The target is a blue (type 1) copper domain-containing protein from unclassified Gemmatimonadota.

Target sequence: MPLHLKRFAPWFHGAGRTSVPPAAVAGVAADVRMAIYKFGTDSVTIAAGQAVRWINDDPVEHTVTFDGTEGGSPVLPHNGTFIHRFDKPGRYTYHCTPHPFMKGVVIVK

Starting nanobody, numbered sequentially along the chain: QVQLQESGGGLVQAGGSLRLSCAASGSVSKDTLVTWYRQAPGKQREWVATMLSSGRTYYASSVEGRFTLSRDNAKNTVYLQMNSLKPEDTAVYYCNLAQDKEFYWGQGTQVTVSS

The predicted pose of the binder on its target:
């Protein structure tokens, strides 16, 4: 997916059929796909020291924006990814900034 | 295949109202999300509002309380009622329909709010 190009460009409708699985990344314990304006697994549980990978399958831009002080991803274009490691146990809620109705949680044990 | 037709844009004085329509035709599913975006010249596209298939609605903070989504399922049409319009609401408004992992777009309708 191109990054968001502008003028009046109308967005094209959905790209290819099913996504190709991303390559395995060491230390990533869960993949969360952003598709159809949803975090596909909106609650994931991992162990402290592990990471989550988010993948944007939508042709529109999304973010992973933590509700606490953890920060978040940059703007993720189609096929953009974001990896975040969680070192402390806790409940980490997040949302998409451009689409704040998209919400998720990472539970770290 | 889905086709979208937006309508209802135009020129209006500040404080006025417009109702935008997003009419869908073709193979429209019952599990459909409809989202309005807007884009002013020289600015990034901005999310405005979303209606989920359940009918639940969400609004950007800049429009909440002024804009209201509704739908007519018999006509496969979602409406965006825009009240208390401000010059900063001036933009091309785009309807986006998402179903079955496909995104469909209309061509946009211009809304111009004069001060």
């Amino acid at each position: 997916m191109p990054l968001h190009l502008k003028r009046f460009a109308p967005w094209f409708h959905g790209a290819g059929r099913t996504s190709v699985p991303p390559a395995a990344v060491a230390g990533v314990a869960a993949d969360v796909r952003m598709a159809i304006y949803k975090f596909g697994t909106d609650s994931v549980t991992i162990a402290a020291g592990q990471a989550v990978r988010w993948i944007n399958d939508d042709p529109v831009e999304h973010t992973v924006t933590f509700d606490g002080t953890e920060g978040g991803s940059p703007v993720l274009p189609h096929n953009g990814t974001f990896i975040h490691r969680f070192d402390k146990p806790g409940r980490y809620t997040y949302h998409c900034t451009p689409h704040p109705f998209m919400k998720g949680v990472v539970i770290v044990k | 295949q889905v086709q979208l037709q937006e309508s209802g844009g135009g020129l209006v004085q500040a404080g006025g109202s417009l109702r935008l329509s997003c009419a869908a035709s073709g193979s429209v599913s019952k599990d459909t999300l409809v989202t309005w975006y807007r884009q002013a010249p020289g600015k990034q596209r901005e999310w405005v509002a979303t209606m989920l298939s359940s009918g639940r609605t969400y609004y950007a903070s800049s429009v909440e309380g002024r804009f209201t989504l509704s739908r007519d399922n018999a006509k496969n049409t979602v409406y965006l009622q825009m009240n208390s319009l401000k010059p900063e609401d001036t933009a091309v408004y785009y309807c986006n329909l998402a179903q079955d992992k496909e995104f469909y777009w209309g061509q946009g309708t211009q809304v111009t709010v004069s001060s």

Every structure and outcome here is a computed prediction, and none has been confirmed by experiment.

Trial 1. Is the pair Ala98→Val and Phe103→Trp, in the binder's CDR3, bad news for predicted binding?

Result: No, it is expected to rise sharply. Ala98 rests against target Tyr37, whereas Val98 only grazes that residue and Ile36. Trp103 gives up phenylalanine's contact with Ile36 but still covers target Tyr37, Asp58, Pro59 and Val60. Its broader ring may suit this largely nonpolar patch, though neither edit can be credited alone. Both enter the running best.

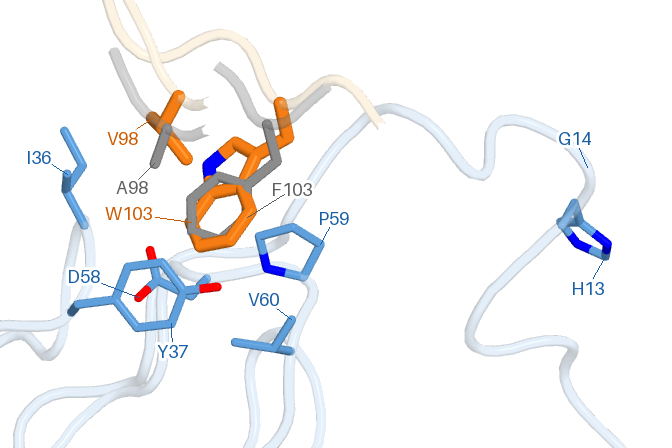
Phe103→Trp and Ala98→Val near target Ile36, Tyr37 and Asp58 to Val60, with old side chains gray, new ones orange and target residues blue. Each close-up shows one of several predicted models, with close polar atoms joined by dashes; only those that persist from model to model count as bonds in the text.

Trial 2. Is Leu52→Phe, in CDR2, predicted to be better, worse or a tie?

Result: A tie. Leucine has no consistent contact, while phenylalanine reaches target Lys38 and Phe101. The added contact brings no clear benefit, so Leu52 stays.

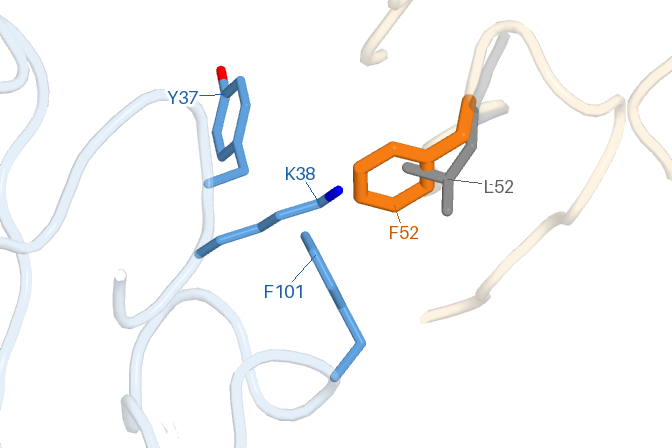
Leu52→Phe with target Tyr37, Lys38 and Phe101.

Trial 3. How is predicted binding affected by Trp103→Arg in CDR3?

Result: Very negatively. The variant cannot be placed on the target with confidence. A flexible, charged side chain is probably a poor substitute for a flat ring lying over target Tyr37, Pro59 and Val60, even with Asp58 nearby. Trp103 stays.

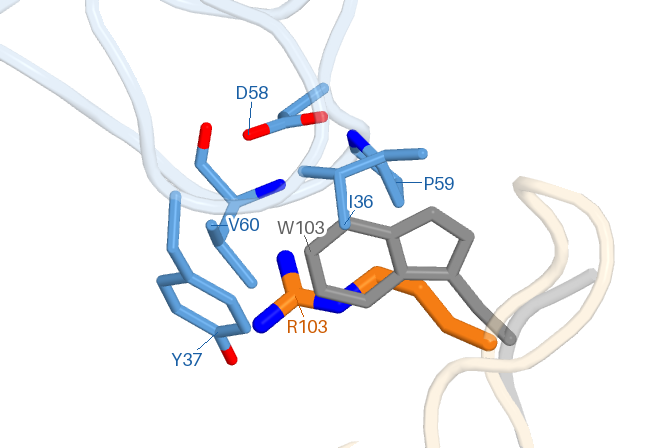
Trp103→Arg laid onto the earlier pose, with target Ile36, Tyr37 and Asp58 to Val60.

Trial 4. Does Tyr58→Phe, in CDR2, enhance modelled binding?

Result: No, it is essentially unaltered. Either ring sits against target Phe101, suggesting that the tyrosine hydroxyl contributes little. The running best keeps Tyr58.

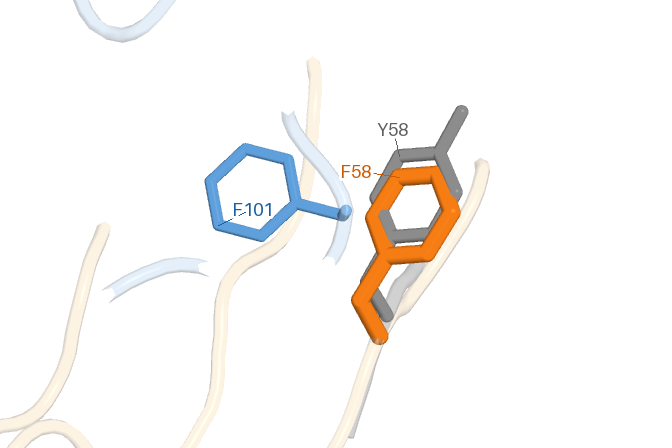
Tyr58→Phe beside target Phe101.

Trial 5. Do Thr35→Ser in CDR1 and Asn96→Thr in CDR3 together improve predicted affinity?

Result: No, it drops. Ser35 hydrogen-bonds to target Tyr37 where threonine packs against it, but Thr96 loses asparagine's hydrogen bond and only brushes that residue. The binder's own Tyr37 trades its packing on target Tyr37 and His99 for Val60. New contacts, including a salt bridge from binder Arg45 to target Glu61, evidently do not compensate. Neither edit is kept.

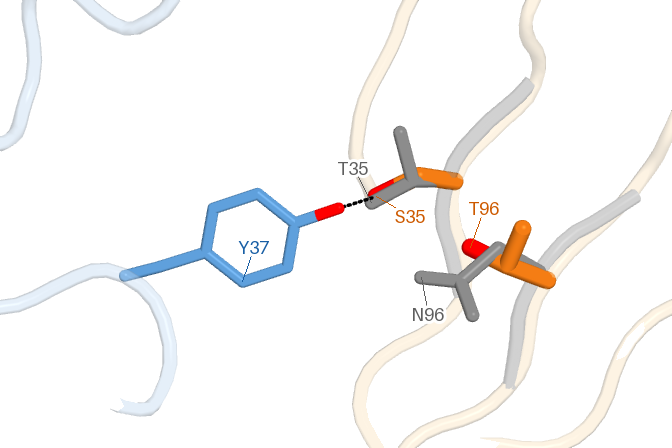
Thr35→Ser and Asn96→Thr around target Tyr37, with the old binder laid onto the new pose.

Trial 6. With Leu33→Pro in CDR1 and Tyr58→Ile in CDR2, is the variant expected to outperform the running best?

Result: No, it underperforms badly, and no reliable binding arrangement emerges. Leu33 normally touches target Tyr37, and Tyr58 touches target Phe101. Proline may distort CDR1, and isoleucine offers no aromatic face, but their effects cannot be separated. Both are dropped.

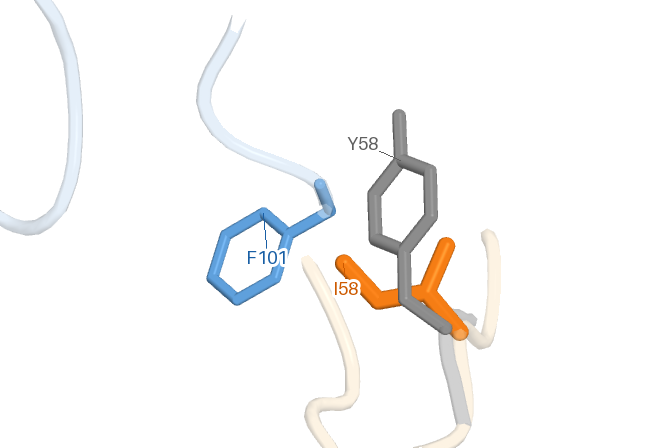
Tyr58→Ile laid onto the earlier pose, beside target Phe101.

Trial 7. Does Tyr58→His spell trouble for predicted binding?

Result: No, the news is neutral. Histidine keeps the CDR2 contact with target Phe101, so a smaller, more polar ring seems to serve about as well. Tyr58 remains.

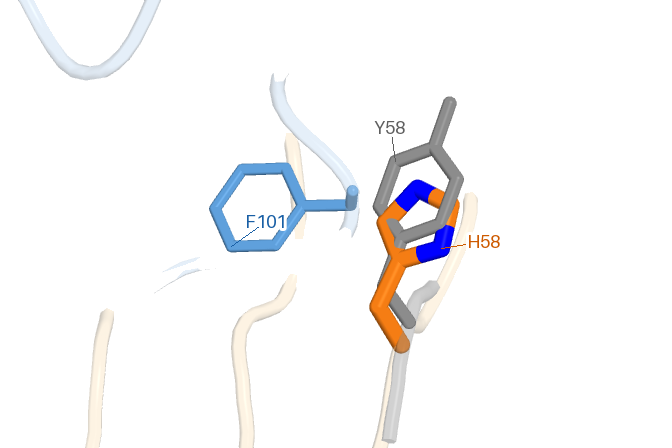
Tyr58→His beside target Phe101.

Trial 8. Better, worse or tie: what is the prediction for Thr50→Gly in CDR2?

Result: Far worse. Thr50 lies against target Phe101, and with glycine the model finds no dependable placement. Removing the side chain may leave a gap beside that ring or loosen the binder's strand. Thr50 stays.

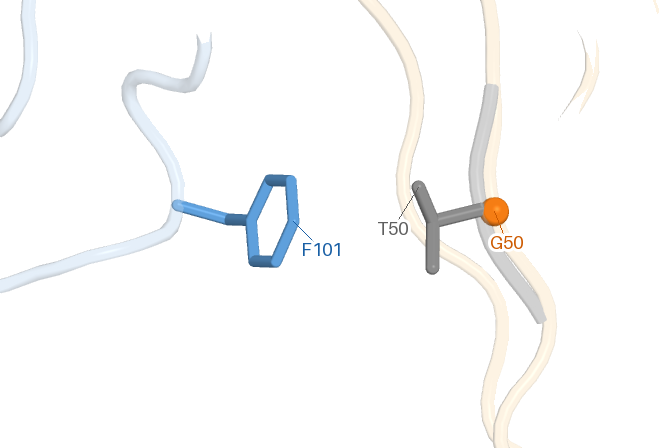
Thr50→Gly laid onto the earlier pose, beside target Phe101.

Trial 9. What does Tyr58→Arg do to computed binding?

Result: It weakens it. Arginine still reaches target Phe101 from CDR2, but a mobile, charged chain probably matches that face less well than an aromatic ring does. The edit is discarded.

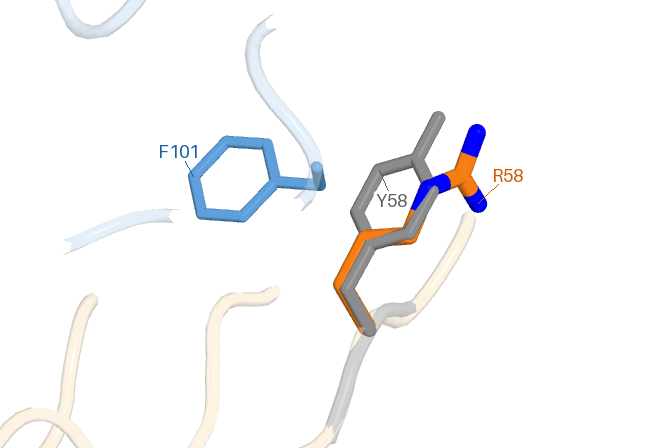
Tyr58→Arg beside target Phe101, with the old binder laid onto the new pose.

Trial 10. Do the CDR1 edits Leu33→Asn and Thr35→Tyr enhance predicted binding?

Result: No, they greatly reduce it. Both original residues touch target Tyr37. Asn33 has no lasting contact, while Tyr35 spans target Tyr37 and Phe101. The binder shifts, and its framework Trp47 leaves Phe101 and picks up Pro98. Crowding at position 35, lost nonpolar contact at 33, or both could be responsible. Neither is kept.

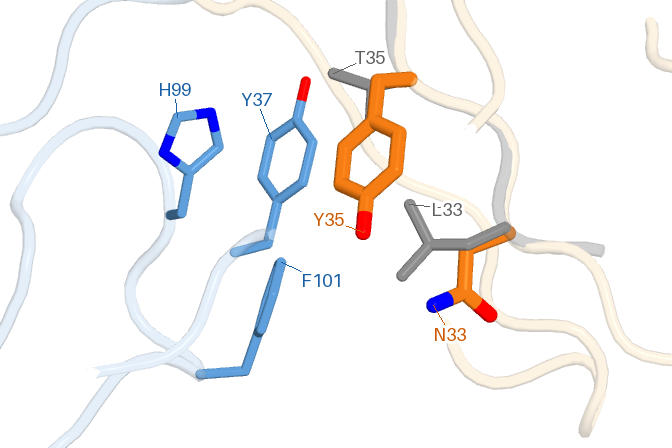
Thr35→Tyr and Leu33→Asn with target Tyr37, His99 and Phe101, the old binder laid onto the new pose.

Trial 11. Would you expect affinity to improve with Leu33→Lys in CDR1 and Asn96→Arg in CDR3?

Result: No, predicted affinity drops steeply, and the docking becomes uncertain. Two long, positive side chains replace a nonpolar contact and a hydrogen bond to target Tyr37. Their bulk or charge may be hard to accommodate there, and both are dropped.

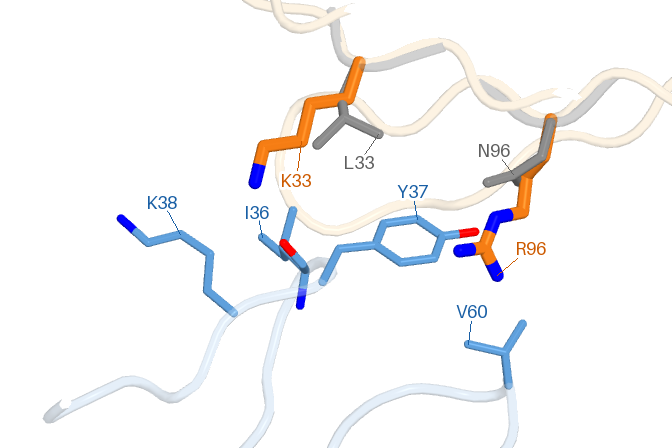
Leu33→Lys and Asn96→Arg laid onto the earlier pose, with target Ile36, Tyr37, Lys38 and Val60.

Trial 12. Does the Tyr58→Ser variant beat the running best at modelled binding?

Result: No, it underperforms. Serine still touches target Phe101 but offers far less surface, and binder Tyr37 stops packing against target His99. Together with the other single edits here, this suggests that a ring is what matters. Tyr58 stays.

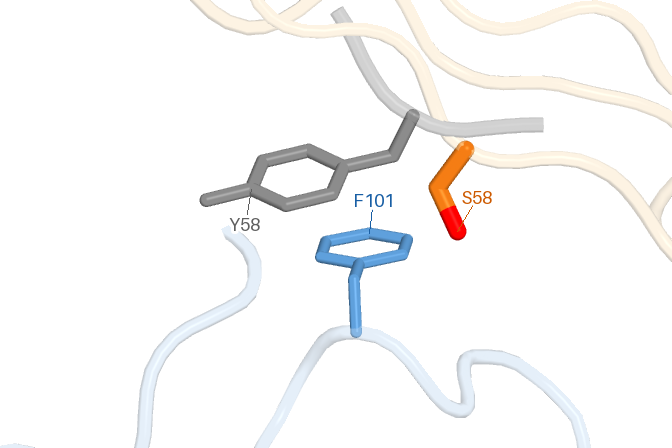
Tyr58→Ser beside target Phe101.

Trial 13. Is Thr50→Ala, in CDR2, bad news for predicted binding?

Result: Yes, it suffers greatly. Alanine still meets target Phe101, and binder Trp47, Val98 and Trp103 gain contacts, but binder Tyr37 loses its packing on target His99. The contacts do not readily explain so large a fall. Since glycine also fares badly, threonine's fuller shape or its hydroxyl probably matters, and it is retained.

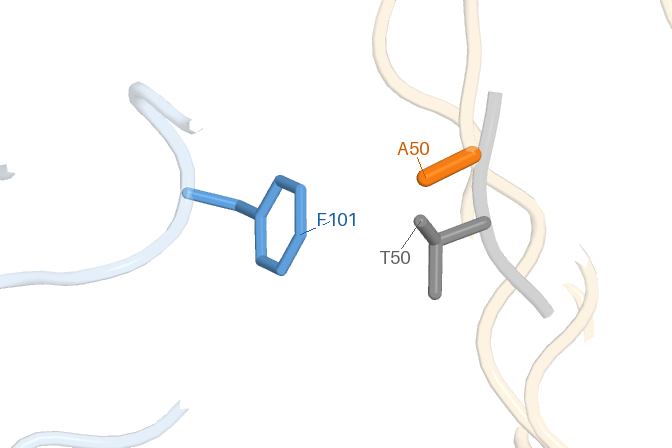
Thr50→Ala beside target Phe101.

Trial 14. How would you tag the prediction for Leu33→Val in CDR1: better, worse or tie?

Result: Better. Valine preserves leucine's contact with target Tyr37 and adds Ile36. The shorter, branched side chain may nestle more closely against these two residues while staying nonpolar. Val33 joins the running best.

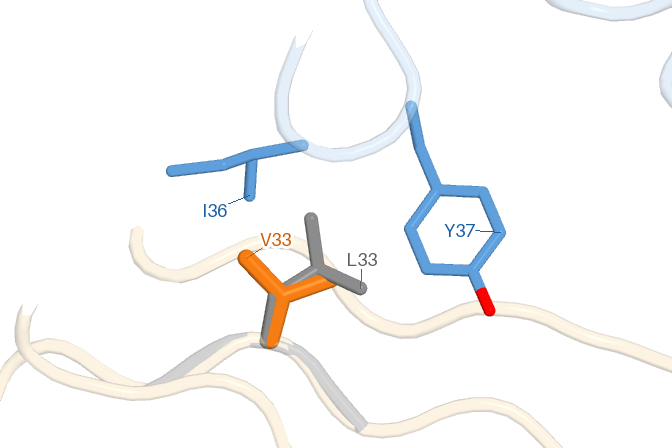
Leu33→Val with target Ile36 and Tyr37, the old binder laid onto the new pose.

Trial 15. How does computed binding respond to Lys101→Arg in CDR3?

Result: It hardly changes. Both positive side chains merely skim target Ile36, so the swap probably has little to act on. Lys101 stays.

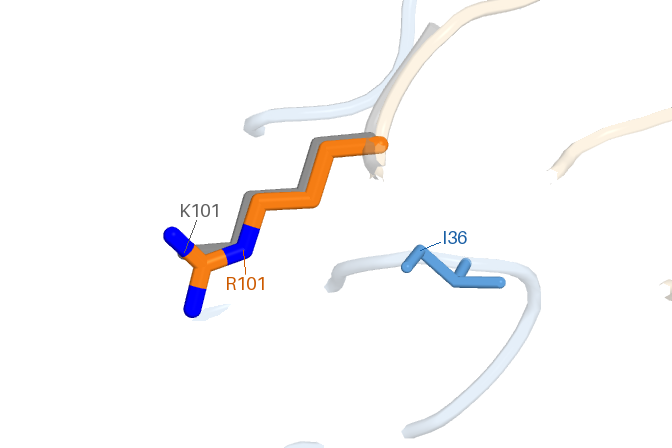
Lys101→Arg near target Ile36.

Trial 16. Is Val33→Phe predicted to enhance binding?

Result: No, it reduces it sharply. Phenylalanine keeps target Ile36 and Tyr37 and adds Lys38, while binder Trp47 gains target Pro98. The wider contact does not explain the loss, but valine's advantage over leucine also suggests that this CDR1 position prefers a compact side chain. Val33 stays.

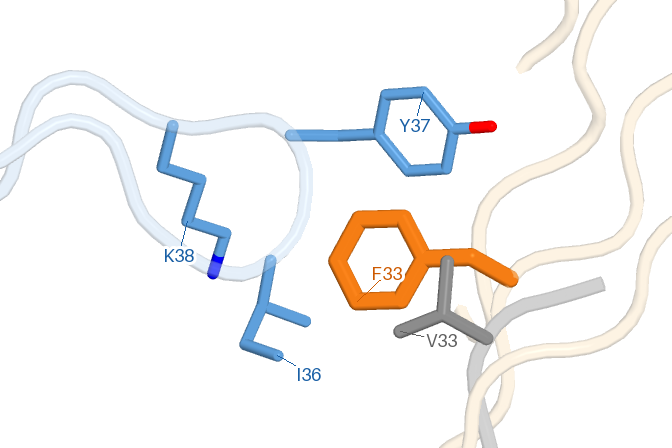
Val33→Phe with target Ile36, Tyr37 and Lys38.

Trial 17. Can you say whether Thr35→Ile in CDR1, with Tyr58→Leu in CDR2, improves predicted affinity?

Result: No, affinity is expected to fall a long way. The new residues keep their respective contacts with target Tyr37 and Phe101. However, binder Val33 loses target Tyr37, and binder Trp47 loses target His99. Extra bulk at 35 or the missing ring at 58 could unsettle the fit. Both edits are discarded.

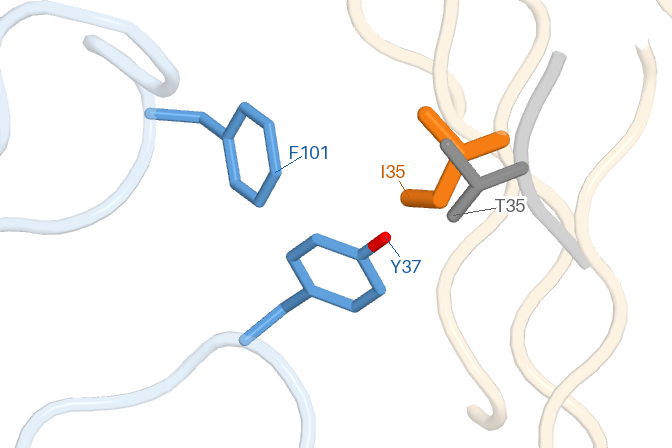
Thr35→Ile with target Tyr37 and Phe101.

Trial 18. Does a variant with Thr35→Ile in CDR1 and Asn96→Pro in CDR3 outperform the running best in the model?

Result: No, it falls far behind, with no trustworthy structure for the complex. Both original residues contact target Tyr37. Proline cannot supply asparagine's side-chain hydrogen bond and may distort the base of CDR3, though isoleucine could share the blame. Neither is kept.

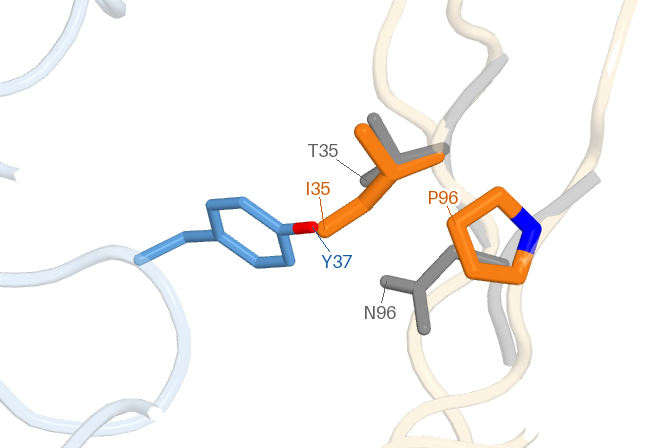
Thr35→Ile and Asn96→Pro laid onto the earlier pose, around target Tyr37.

The overall best design carries Leu33→Val, Ala98→Val and Phe103→Trp. It is predicted to bind far better than the starting nanobody, with a confidently modelled interface.

Final sequence: QVQLQESGGGLVQAGGSLRLSCAASGSVSKDTVVTWYRQAPGKQREWVATMLSSGRTYYASSVEGRFTLSRDNAKNTVYLQMNSLKPEDTAVYYCNLVQDKEWYWGQGTQVTVSS

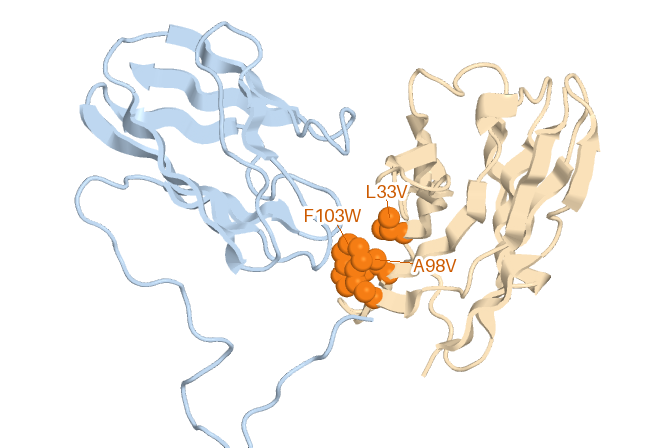
The whole final complex, with the target pale blue, the binder pale orange and the side chains that differ from the start as orange spheres.

So what does this target want from a binder? The predictions favor a close fit around two aromatic residues in its loops, Tyr37 and Phe101.

Around target Tyr37 and neighbouring Ile36, they favor a compact nonpolar residue at binder position 33. They also favor keeping Thr35 for packing and Asn96 for its hydrogen bond, although those two were changed only in paired edits. Binder Trp103, introduced together with Val98, lays a broad ring across target Tyr37 and Asp58 to Val60.

At target Phe101, the predictions favor threonine at binder position 50 and an aromatic ring at 58, where tyrosine, phenylalanine and histidine perform alike. Three framework residues, never edited, complete the interface: binder Tyr37 hydrogen-bonds to target Tyr37 and His99, Trp47 covers target His99 to Phe101, and Trp105 meets target Val60.

The predictions argue against a bulky ring at binder position 33, shrinking 50, serine at 58, and arginine at 58 or 103. The swaps tried at 52 and 101 make little difference. Extra contacts alone do not make a design better here, and how well each side chain fits appears to count for more.